# Mutating a minibinder against an HNH nuclease domain

The target was an HNH nuclease domain-containing protein from the Burkholderia cepacia complex.

Target sequence: MADVEEQKEKARIRAREWYRQNKERALANVRKYRAENGQAISDRKKEYRAKNRDLIRADQANRYRNDAEKYKEKSRLQRKNNRTATNAYSRNRRARERAAEGSHTGEEIKALLVKQSGKCPYCRASIKAAFHVDHVVALRNGGSNWISNIQLLCPTCNLRKNARDPVEFIQSMGMLI

Starting binder, the first parent: MEFSESDKEFAESMMEILVEAEDDDDDDDDDDEEVENLIRRILQAIADSGQEKPMEAFIQMLS

Backbone model:
């Protein structure tokens, strides 16, 4: 345990020193990568958004038709059950997950993997060994738990969809590896 | 040393995030500082994970 932490501290020190010595080159290579790949990155994002627009509309139509009243009732009950502010963030996250309309099963996930041919829908990389279950419309944005609002993504595309914080992504990879 | 496909994909994902940090706003004047902070944060996070090959792959792309 202490030996592992010492190795990590040495790696942190090496990384800081490398950056200090290579800062200008690193920035130049990011700009170069943008110049060479920026259009391809933008095109993938545009295609992803177009695909998700259709799925979002379909999911909303299903919710509206089937269980609008159930969704409203679940949201009301969740508000009543919130009793304290202590650890409210964690409880609010779990409550949002429980209040979301719909459910899906492990069998539906397996069927979805087959439907996707074991491939990520955006990059076509194989996801048979590892995938992330992703809500096409995030739960916090009103998305459902129905299988129609679920896609299976490779880790790379999952990160790209949530490109706000790569540190959280790297930490989650530690759980998978 | 040769990098696995997963190490290459990881490094490319980090580069895409850095490219997007430059594009995130309508003004480019302060994007160097934002990108610098993000590079440092990524390097530290990889170091904290203890993963040597992803670190080498990322550094190679920045070199």
């Amino acid at each position: 345990m202490a030996d592992v932490e010492e190795q990590k501290e040495k790696a942190r020190i090496r990384a800081r020193e490398w950056y200090r010595q290579n800062k200008e080159r690193a920035l130049a290579n990011v700009r170069k990568y943008r110049a060479e790949n920026g259009q391809a990155i933008s095109d993938r994002k545009k295609e992803y958004r177009a695909k998700n627009r259709d799925l979002i509309r379909a999911d909303q139509a299903n919710r509206y038709r089937n269980d609008a009243e159930k969704y409203k009732e679940k949201s009301r009950l969740q508000r009543k059950n919130n009793r304290t502010a202590t650890n409210a963030y964690s409880r609010n996250r779990r409550a949002r997950e429980r209040a979301a309309e719909g459910s899906h099963t492990g069998e539906e996930i397996k069927a979805l993997l087959v439907k996707q041919s074991g491939k990520c829908p955006y990059c076509r990389a194989s996801i048979k060994a590892a995938f992330h279950v992703d809500h096409v419309v995030a739960l916090r944005n009103g998305g459902s738990n129905w299988i129609s609002n679920i896609q299976l993504l490779c880790p790379t595309c999952n990160l790209r969809k949530n490109a706000r914080d790569p540190v959280e992504f790297i930490q989650s990879m530690g759980m998978l590896i | 040393m040769e990098f696995s496909e997963s190490d290459k994909e990881f490094a490319e994902s980090m580069m895409e995030i850095l490219v997007e940090a430059e594009d995130d706003d309508d003004d480019d004047d302060d994007d160097d500082e934002e990108v610098e902070n993000l590079i440092r944060r990524i390097l530290q996070a990889i170091a904290d994970s203890g993963q040597e090959k992803p670190m080498e792959a990322f550094i190679q792309m920045l070199s």

All structures, and all judgments of whether binding rose or fell, came from computation rather than measurement.

## 1. Glu16Asp/Asp23Met/Ile39Val

With Glu16Asp/Asp23Met/Ile39Val present, the binder's predicted hold loosened greatly. In the parent's first helix, Glu16 formed salt bridges with target Arg44 and Arg160, and Asp23 with target Arg34. Ile39, in the second helix, lay against target Tyr19. The mutant could not be placed reliably, leaving the cause uncertain.

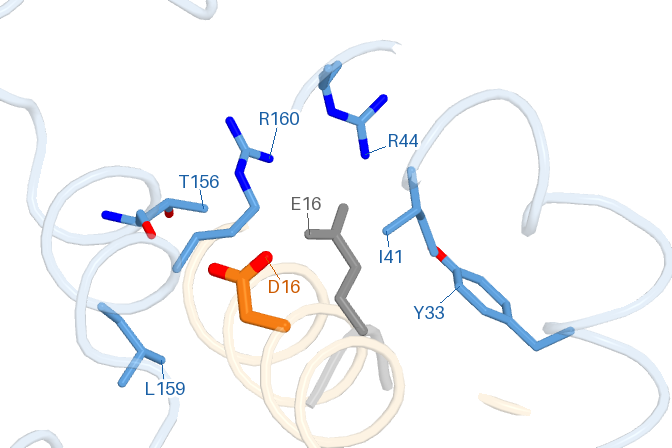
Glu16Asp overlaid on the parent's pose near target Arg44 and Arg160, with the old side chain gray, the new one orange and target residues blue. Each close-up shows one of several predicted models, with close polar atoms joined by dashes; the text goes by what most predictions agree on, which may be fewer bonds.

## 2. Glu2Asn/Glu36Leu

For predicted binding, Glu2Asn/Glu36Leu was very harmful. Binder Glu2 had no stable contact, whereas Glu36, in the second helix, touched target Tyr19 and Leu27 and paired with target Lys23. Leucine cannot form that salt bridge, but no dependable complex emerged to test this explanation.

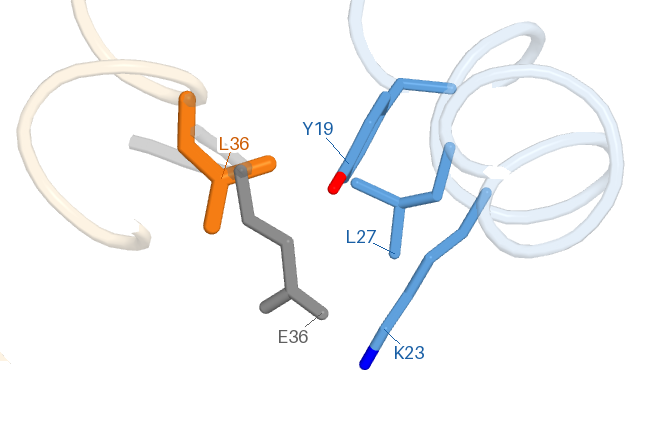
Glu36Leu overlaid on the parent's pose beside target Tyr19, Lys23 and Leu27.

## 3. Glu16Asp/Glu36Leu

Glu16Asp/Glu36Leu was predicted to give much poorer binding. Shortening one acid and removing another may have disturbed the pairings with target Arg44, Arg160 and Lys23, although the binding mode was again unresolved.

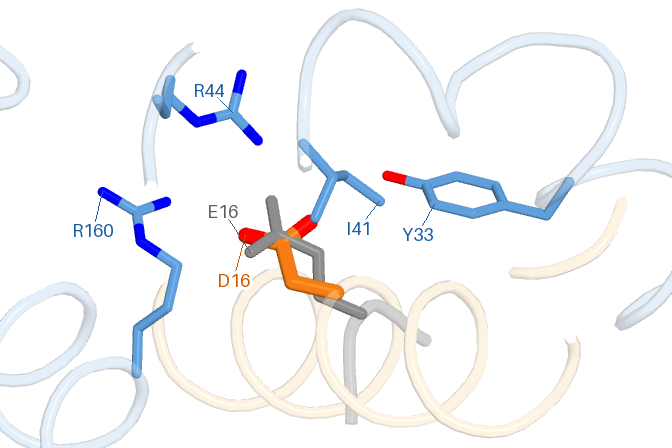
Glu16Asp overlaid on the parent's pose near target Tyr33, Ile41, Arg44 and Arg160.

## 4. Glu16Asp/Glu22Met/Pro54Ala

Given Glu16Asp/Glu22Met/Pro54Ala, the modelled hold tightened, and this design became the parent. In a shifted pose, Asp16 lost target Arg160, kept Arg44 and gained a hydrogen bond to Tyr33. Met22, in the first helix, packed against target Val30 and Arg31, which glutamate had only grazed.

Position 54 made no lasting contact before or after, though alanine generally suits a helix better than proline. No single mutation could be credited, but Asp16 was evidently tolerable in this company.

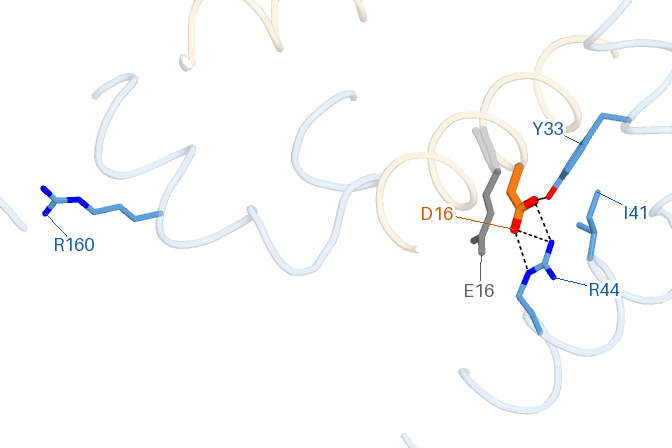
Glu16Asp among target Tyr33, Ile41, Arg44 and Arg160.

## 5. Glu12Lys/Ile39Val

Glu12Lys/Ile39Val was detrimental to computed binding. Glu12, in the first helix, had paired with target Arg44, so lysine probably exchanged attraction for repulsion. The smaller Val39 retained target Tyr19 but lost Ala26. As the pose moved, binder Glu20 also lost its salt bridge to target Lys45.

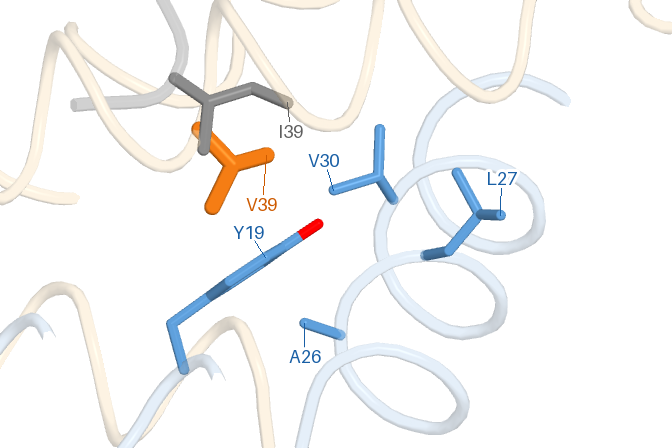
Ile39Val beside target Tyr19, Ala26, Leu27 and Val30.

## 6. Glu20Ala/Arg41His/Ser49Thr

Evaluating Glu20Ala/Arg41His/Ser49Thr pointed to poorer predicted binding. Alanine removed the first helix's salt bridge to target Lys45, the likeliest cause. In the second helix, His41 still rested on target Met175, and Thr49, like serine, only brushed target Lys8.

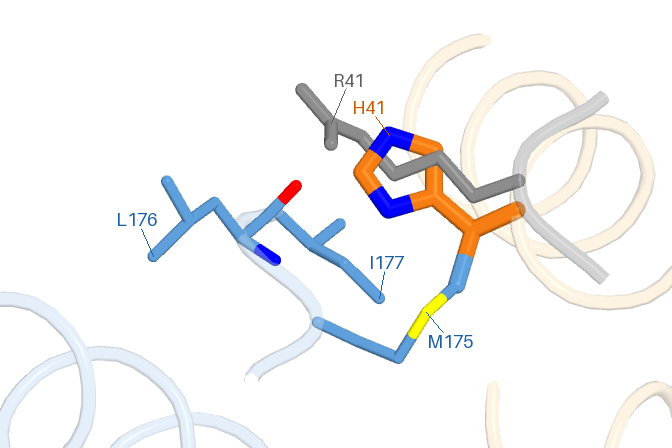
Arg41His near target Met175, Leu176 and Ile177.

## 7. Asp30Lys/Ile39Val

With Asp30Lys/Ile39Val, the predicted hold strengthened, and this design became the parent. Local contacts did not explain why: Lys30, in the loop after the first helix, scarcely reached target Arg31 and Arg94, while Val39 loosened against target Tyr19 and Ala26. The gain may have come from a changed pose, which brought binder Phe10 onto target Leu176, and binder Met14 and Ile17 onto target Met175.

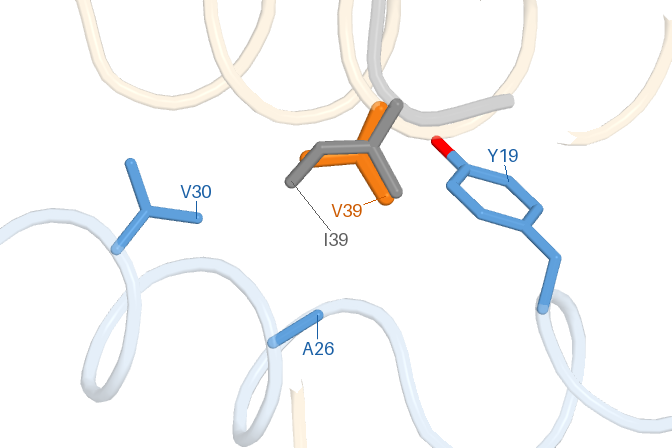
Ile39Val near target Tyr19, Ala26 and Val30, with the old binder overlaid on the new pose.

## 8. Asp16Glu/Glu36Thr

For modelled binding, Asp16Glu/Glu36Thr was harmful. Glu16 regained target Arg160 but gave up the hydrogen bond to Tyr33, and binder Glu12 lost target Arg44. The shorter Thr36 no longer reached target Lys23. Either mutation could have been responsible.

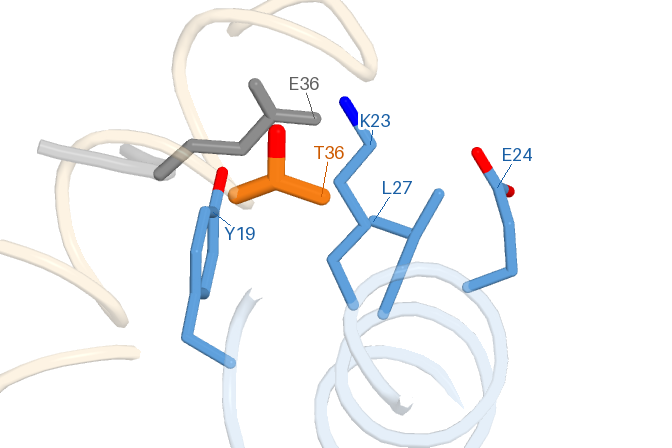
Glu36Thr beside target Tyr19, Lys23 and Leu27.

## 9. Met14Tyr/Met15Leu/Ala45Leu

Met14Tyr/Met15Leu/Ala45Leu was predicted to give far weaker binding. In the first helix, Tyr14 abandoned methionine's packing against target Ile170 and Met175, while Leu15 kept target Tyr33 but lost Val30. Leu45, in the second helix, reached target Met173 in a displaced pose. Flexible methionines may have fitted these surfaces better than ringed or branched side chains.

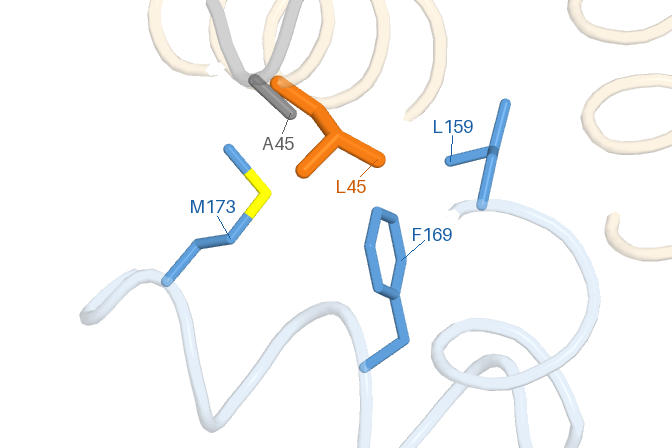
Ala45Leu near target Leu159, Phe169 and Met173, with the old binder overlaid on the new pose.

## 10. Glu20Arg/Leu62Gln

Once Glu20Arg/Leu62Gln was introduced, the computed hold loosened sharply, and no credible pose remained. Arginine put a positive charge where glutamate had paired with target Lys45. Glutamine put a polar group where Leu62, in the third helix, had packed against target Trp18 and Ala26. Both were plausible liabilities.

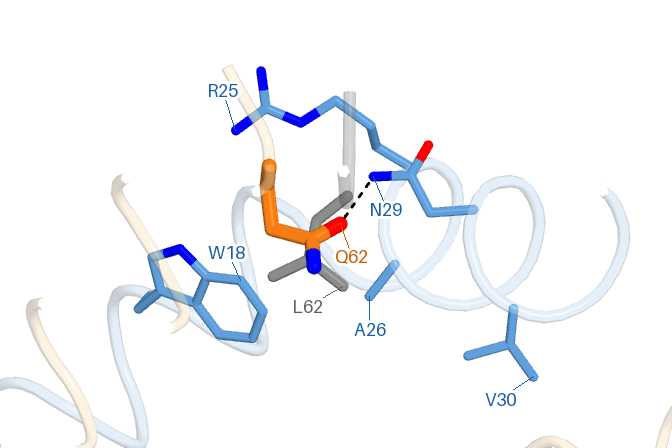
Leu62Gln near target Trp18, Ala26 and Asn29.

## 11. Val19Thr/Asp29Tyr

Val19Thr/Asp29Tyr was unfavorable for predicted binding. Thr19, in the first helix, retained target Tyr33 and Arg34 but lost Ile41. In the loop, Asp29 had formed salt bridges with target Arg34, Arg94 and Arg98, whereas tyrosine merely lay against Arg94. Losing those pairings probably outweighed any relief from repulsion by target Glu97.

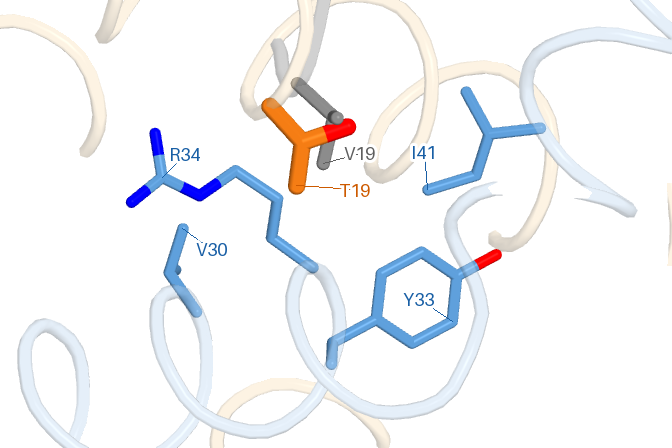
Val19Thr among target Tyr33, Arg34 and Ile41.

## 12. Ala21Leu/Ala45Thr/Leu62Thr

Evaluating Ala21Leu/Ala45Thr/Leu62Thr indicated much poorer computed binding, without a trustworthy complex. Ala21, in the first helix, had sat against target Pro166, where leucine may have been too large. Ala45 had only skimmed target Val167 and Leu176, while Thr62 offered less nonpolar surface for target Trp18.

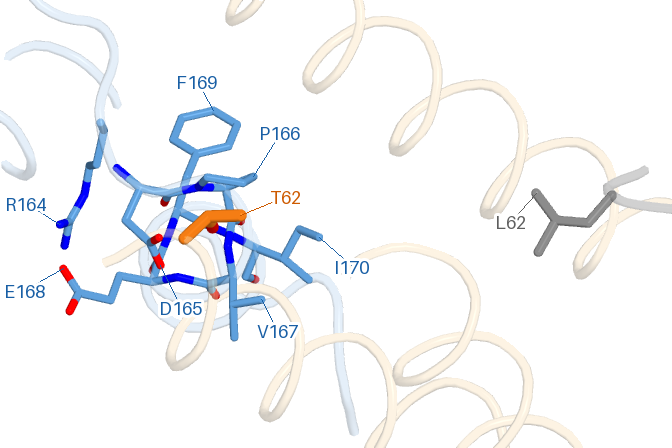
Leu62Thr overlaid on the parent's pose, with target residues Arg164 to Ile170 drawn.

## 13. Met22Trp/Asn37Val

With Met22Trp/Asn37Val in place, the expected hold weakened. Trp22 preserved methionine's contacts and added target Leu27, while position 37 remained marginal to target Tyr19. Elsewhere, binder Asp29 lost target Arg98 and binder Leu43 lost target Ala15. The larger ring may have gained contact at the expense of the surrounding fit.

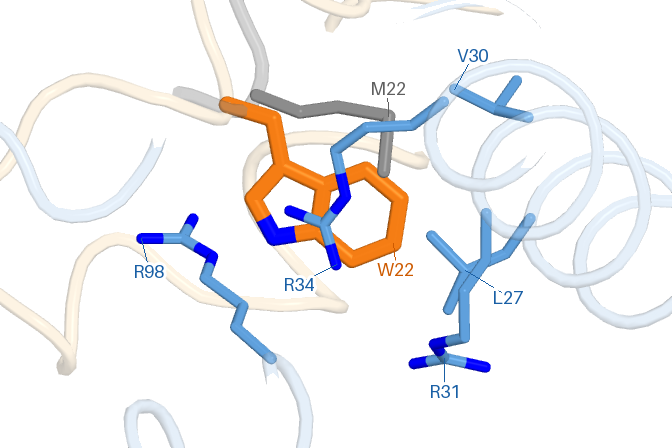
Met22Trp among target Leu27, Val30, Arg31 and Arg34.

## 14. Asp26Asn/Ala45Glu

For computed binding, Asp26Asn/Ala45Glu was harmful. Asp26, in the loop, had packed against target Val133 and hydrogen-bonded with Asp134 and His135, despite the like charge of Asp134. Asn26 lost these contacts as the pose shifted. Glu45 met target Phe169 and Met173, a nonpolar setting that probably suited its charge poorly.

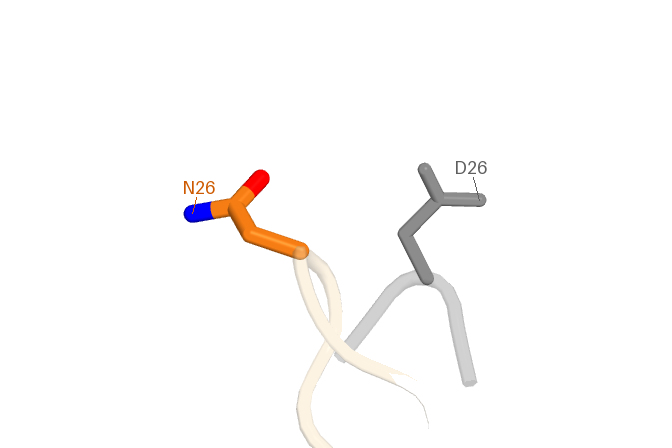
Asp26Asn with the old binder overlaid on the new pose and no target residue near enough to draw.

## 15. Glu12Lys/Glu36Leu

Glu12Lys/Glu36Leu was predicted to give weaker binding. Leu36 preserved the contacts of glutamate, which in this parent had no salt bridge to target Lys23. Lys12 again faced target Arg44, making repulsion the likelier explanation. The pose also shifted, separating binder Phe10 and Met14 from target Leu176 and Met175.

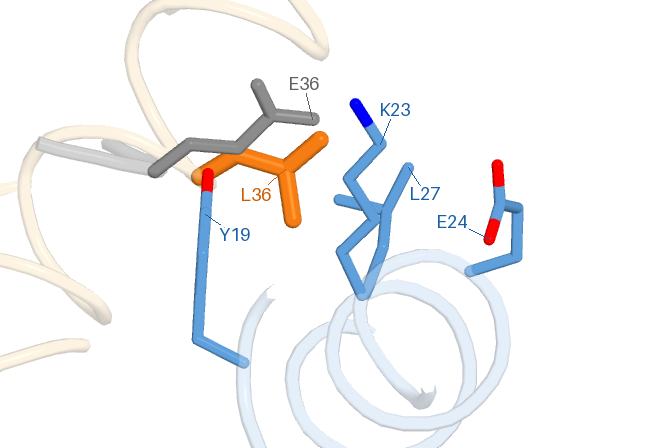
Glu36Leu beside target Tyr19, Lys23 and Leu27.

## 16. Glu52Gln/Leu62Glu

Given Glu52Gln/Leu62Glu, the predicted hold loosened greatly, and the binder's placement became uncertain. Glu52, in the third helix, had been peripheral to target Gln7, Lys10 and Ala11. Suspicion therefore fell on Glu62, which replaced leucine's nonpolar contact with target Trp18 and Ala26 with a charge.

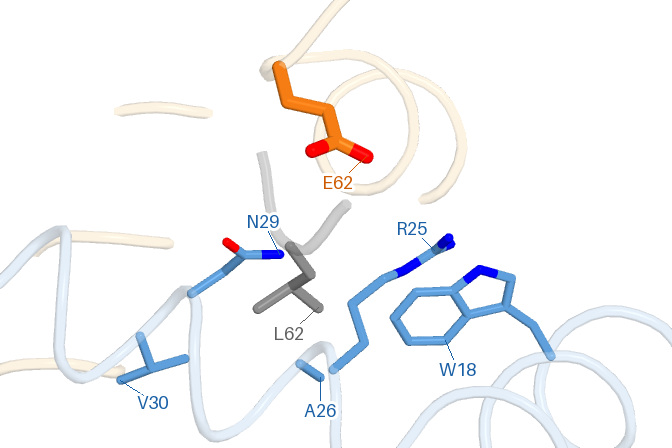
Leu62Glu overlaid on the parent's pose near target Trp18, Ala26 and Asn29.

## 17. Met15Tyr/Asp26Asn/Arg40Gln

Met15Tyr/Asp26Asn/Arg40Gln was very damaging to modelled binding. Tyr15 kept its packing and added hydrogen bonds to the backbone of target Asn29 and Val30, while Gln40 stayed against target Tyr19. However, Asn26 left the target's Val133–His135 strand for Asn162, and binder Phe10 and Ile17 lost target Leu176 and Met175. These losses apparently outweighed the new bonds.

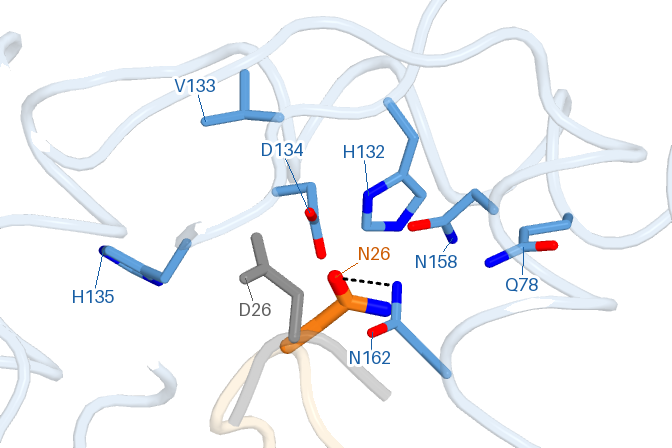
Asp26Asn near target Val133, Asp134, His135 and Asn162.

## What the predictions favored

Design 7 was the best overall, predicted to bind far better than the starting binder. It carried Glu16Asp/Glu22Met/Asp30Lys/Ile39Val/Pro54Ala.

Final sequence: MEFSESDKEFAESMMDILVEAMDDDDDDDKDDEEVENLVRRILQAIADSGQEKAMEAFIQMLS

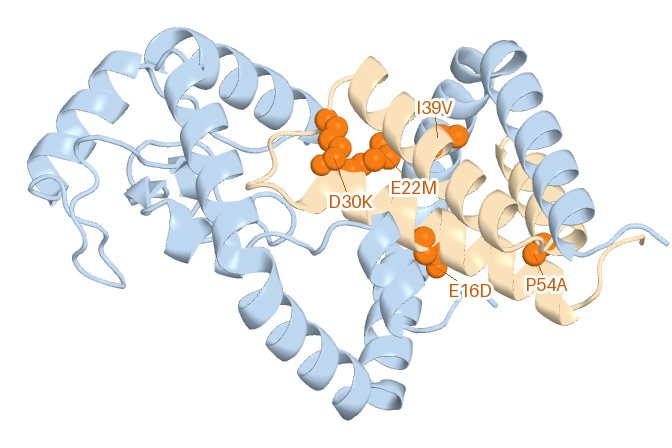
The final complex, with the target pale blue, the binder pale orange and side chains that differ from the start as orange spheres.

Because mutations were always combined, the preferences at individual positions remained inferences. The predictions favored acids facing the target's basic residues: binder Glu12 and Asp16 at target Arg44, Glu20 at Lys45, and Asp23 and Asp29 at the cluster around Arg34 and Arg98. They also favored keeping binder Asp26 against the target's Val133–His135 strand, and Glu36 beside target Tyr19 and Lys23.

Nonpolar side chains carried much of the remaining interface. Binder Phe10, Met14 and Ile17 covered the target's Phe169–Leu176 region, binder Met15, Val19 and Met22 lined its Val30–Arg34 stretch, and binder Leu62 met target Trp18 and Ala26. Small alanines were favored at binder positions 21 and 45.

The changes to avoid were positive charge at binder positions 12 and 20, loss of the acids at 26 and 29, aromatic bulk at 14, 15 and 22, and polar replacements for Leu62.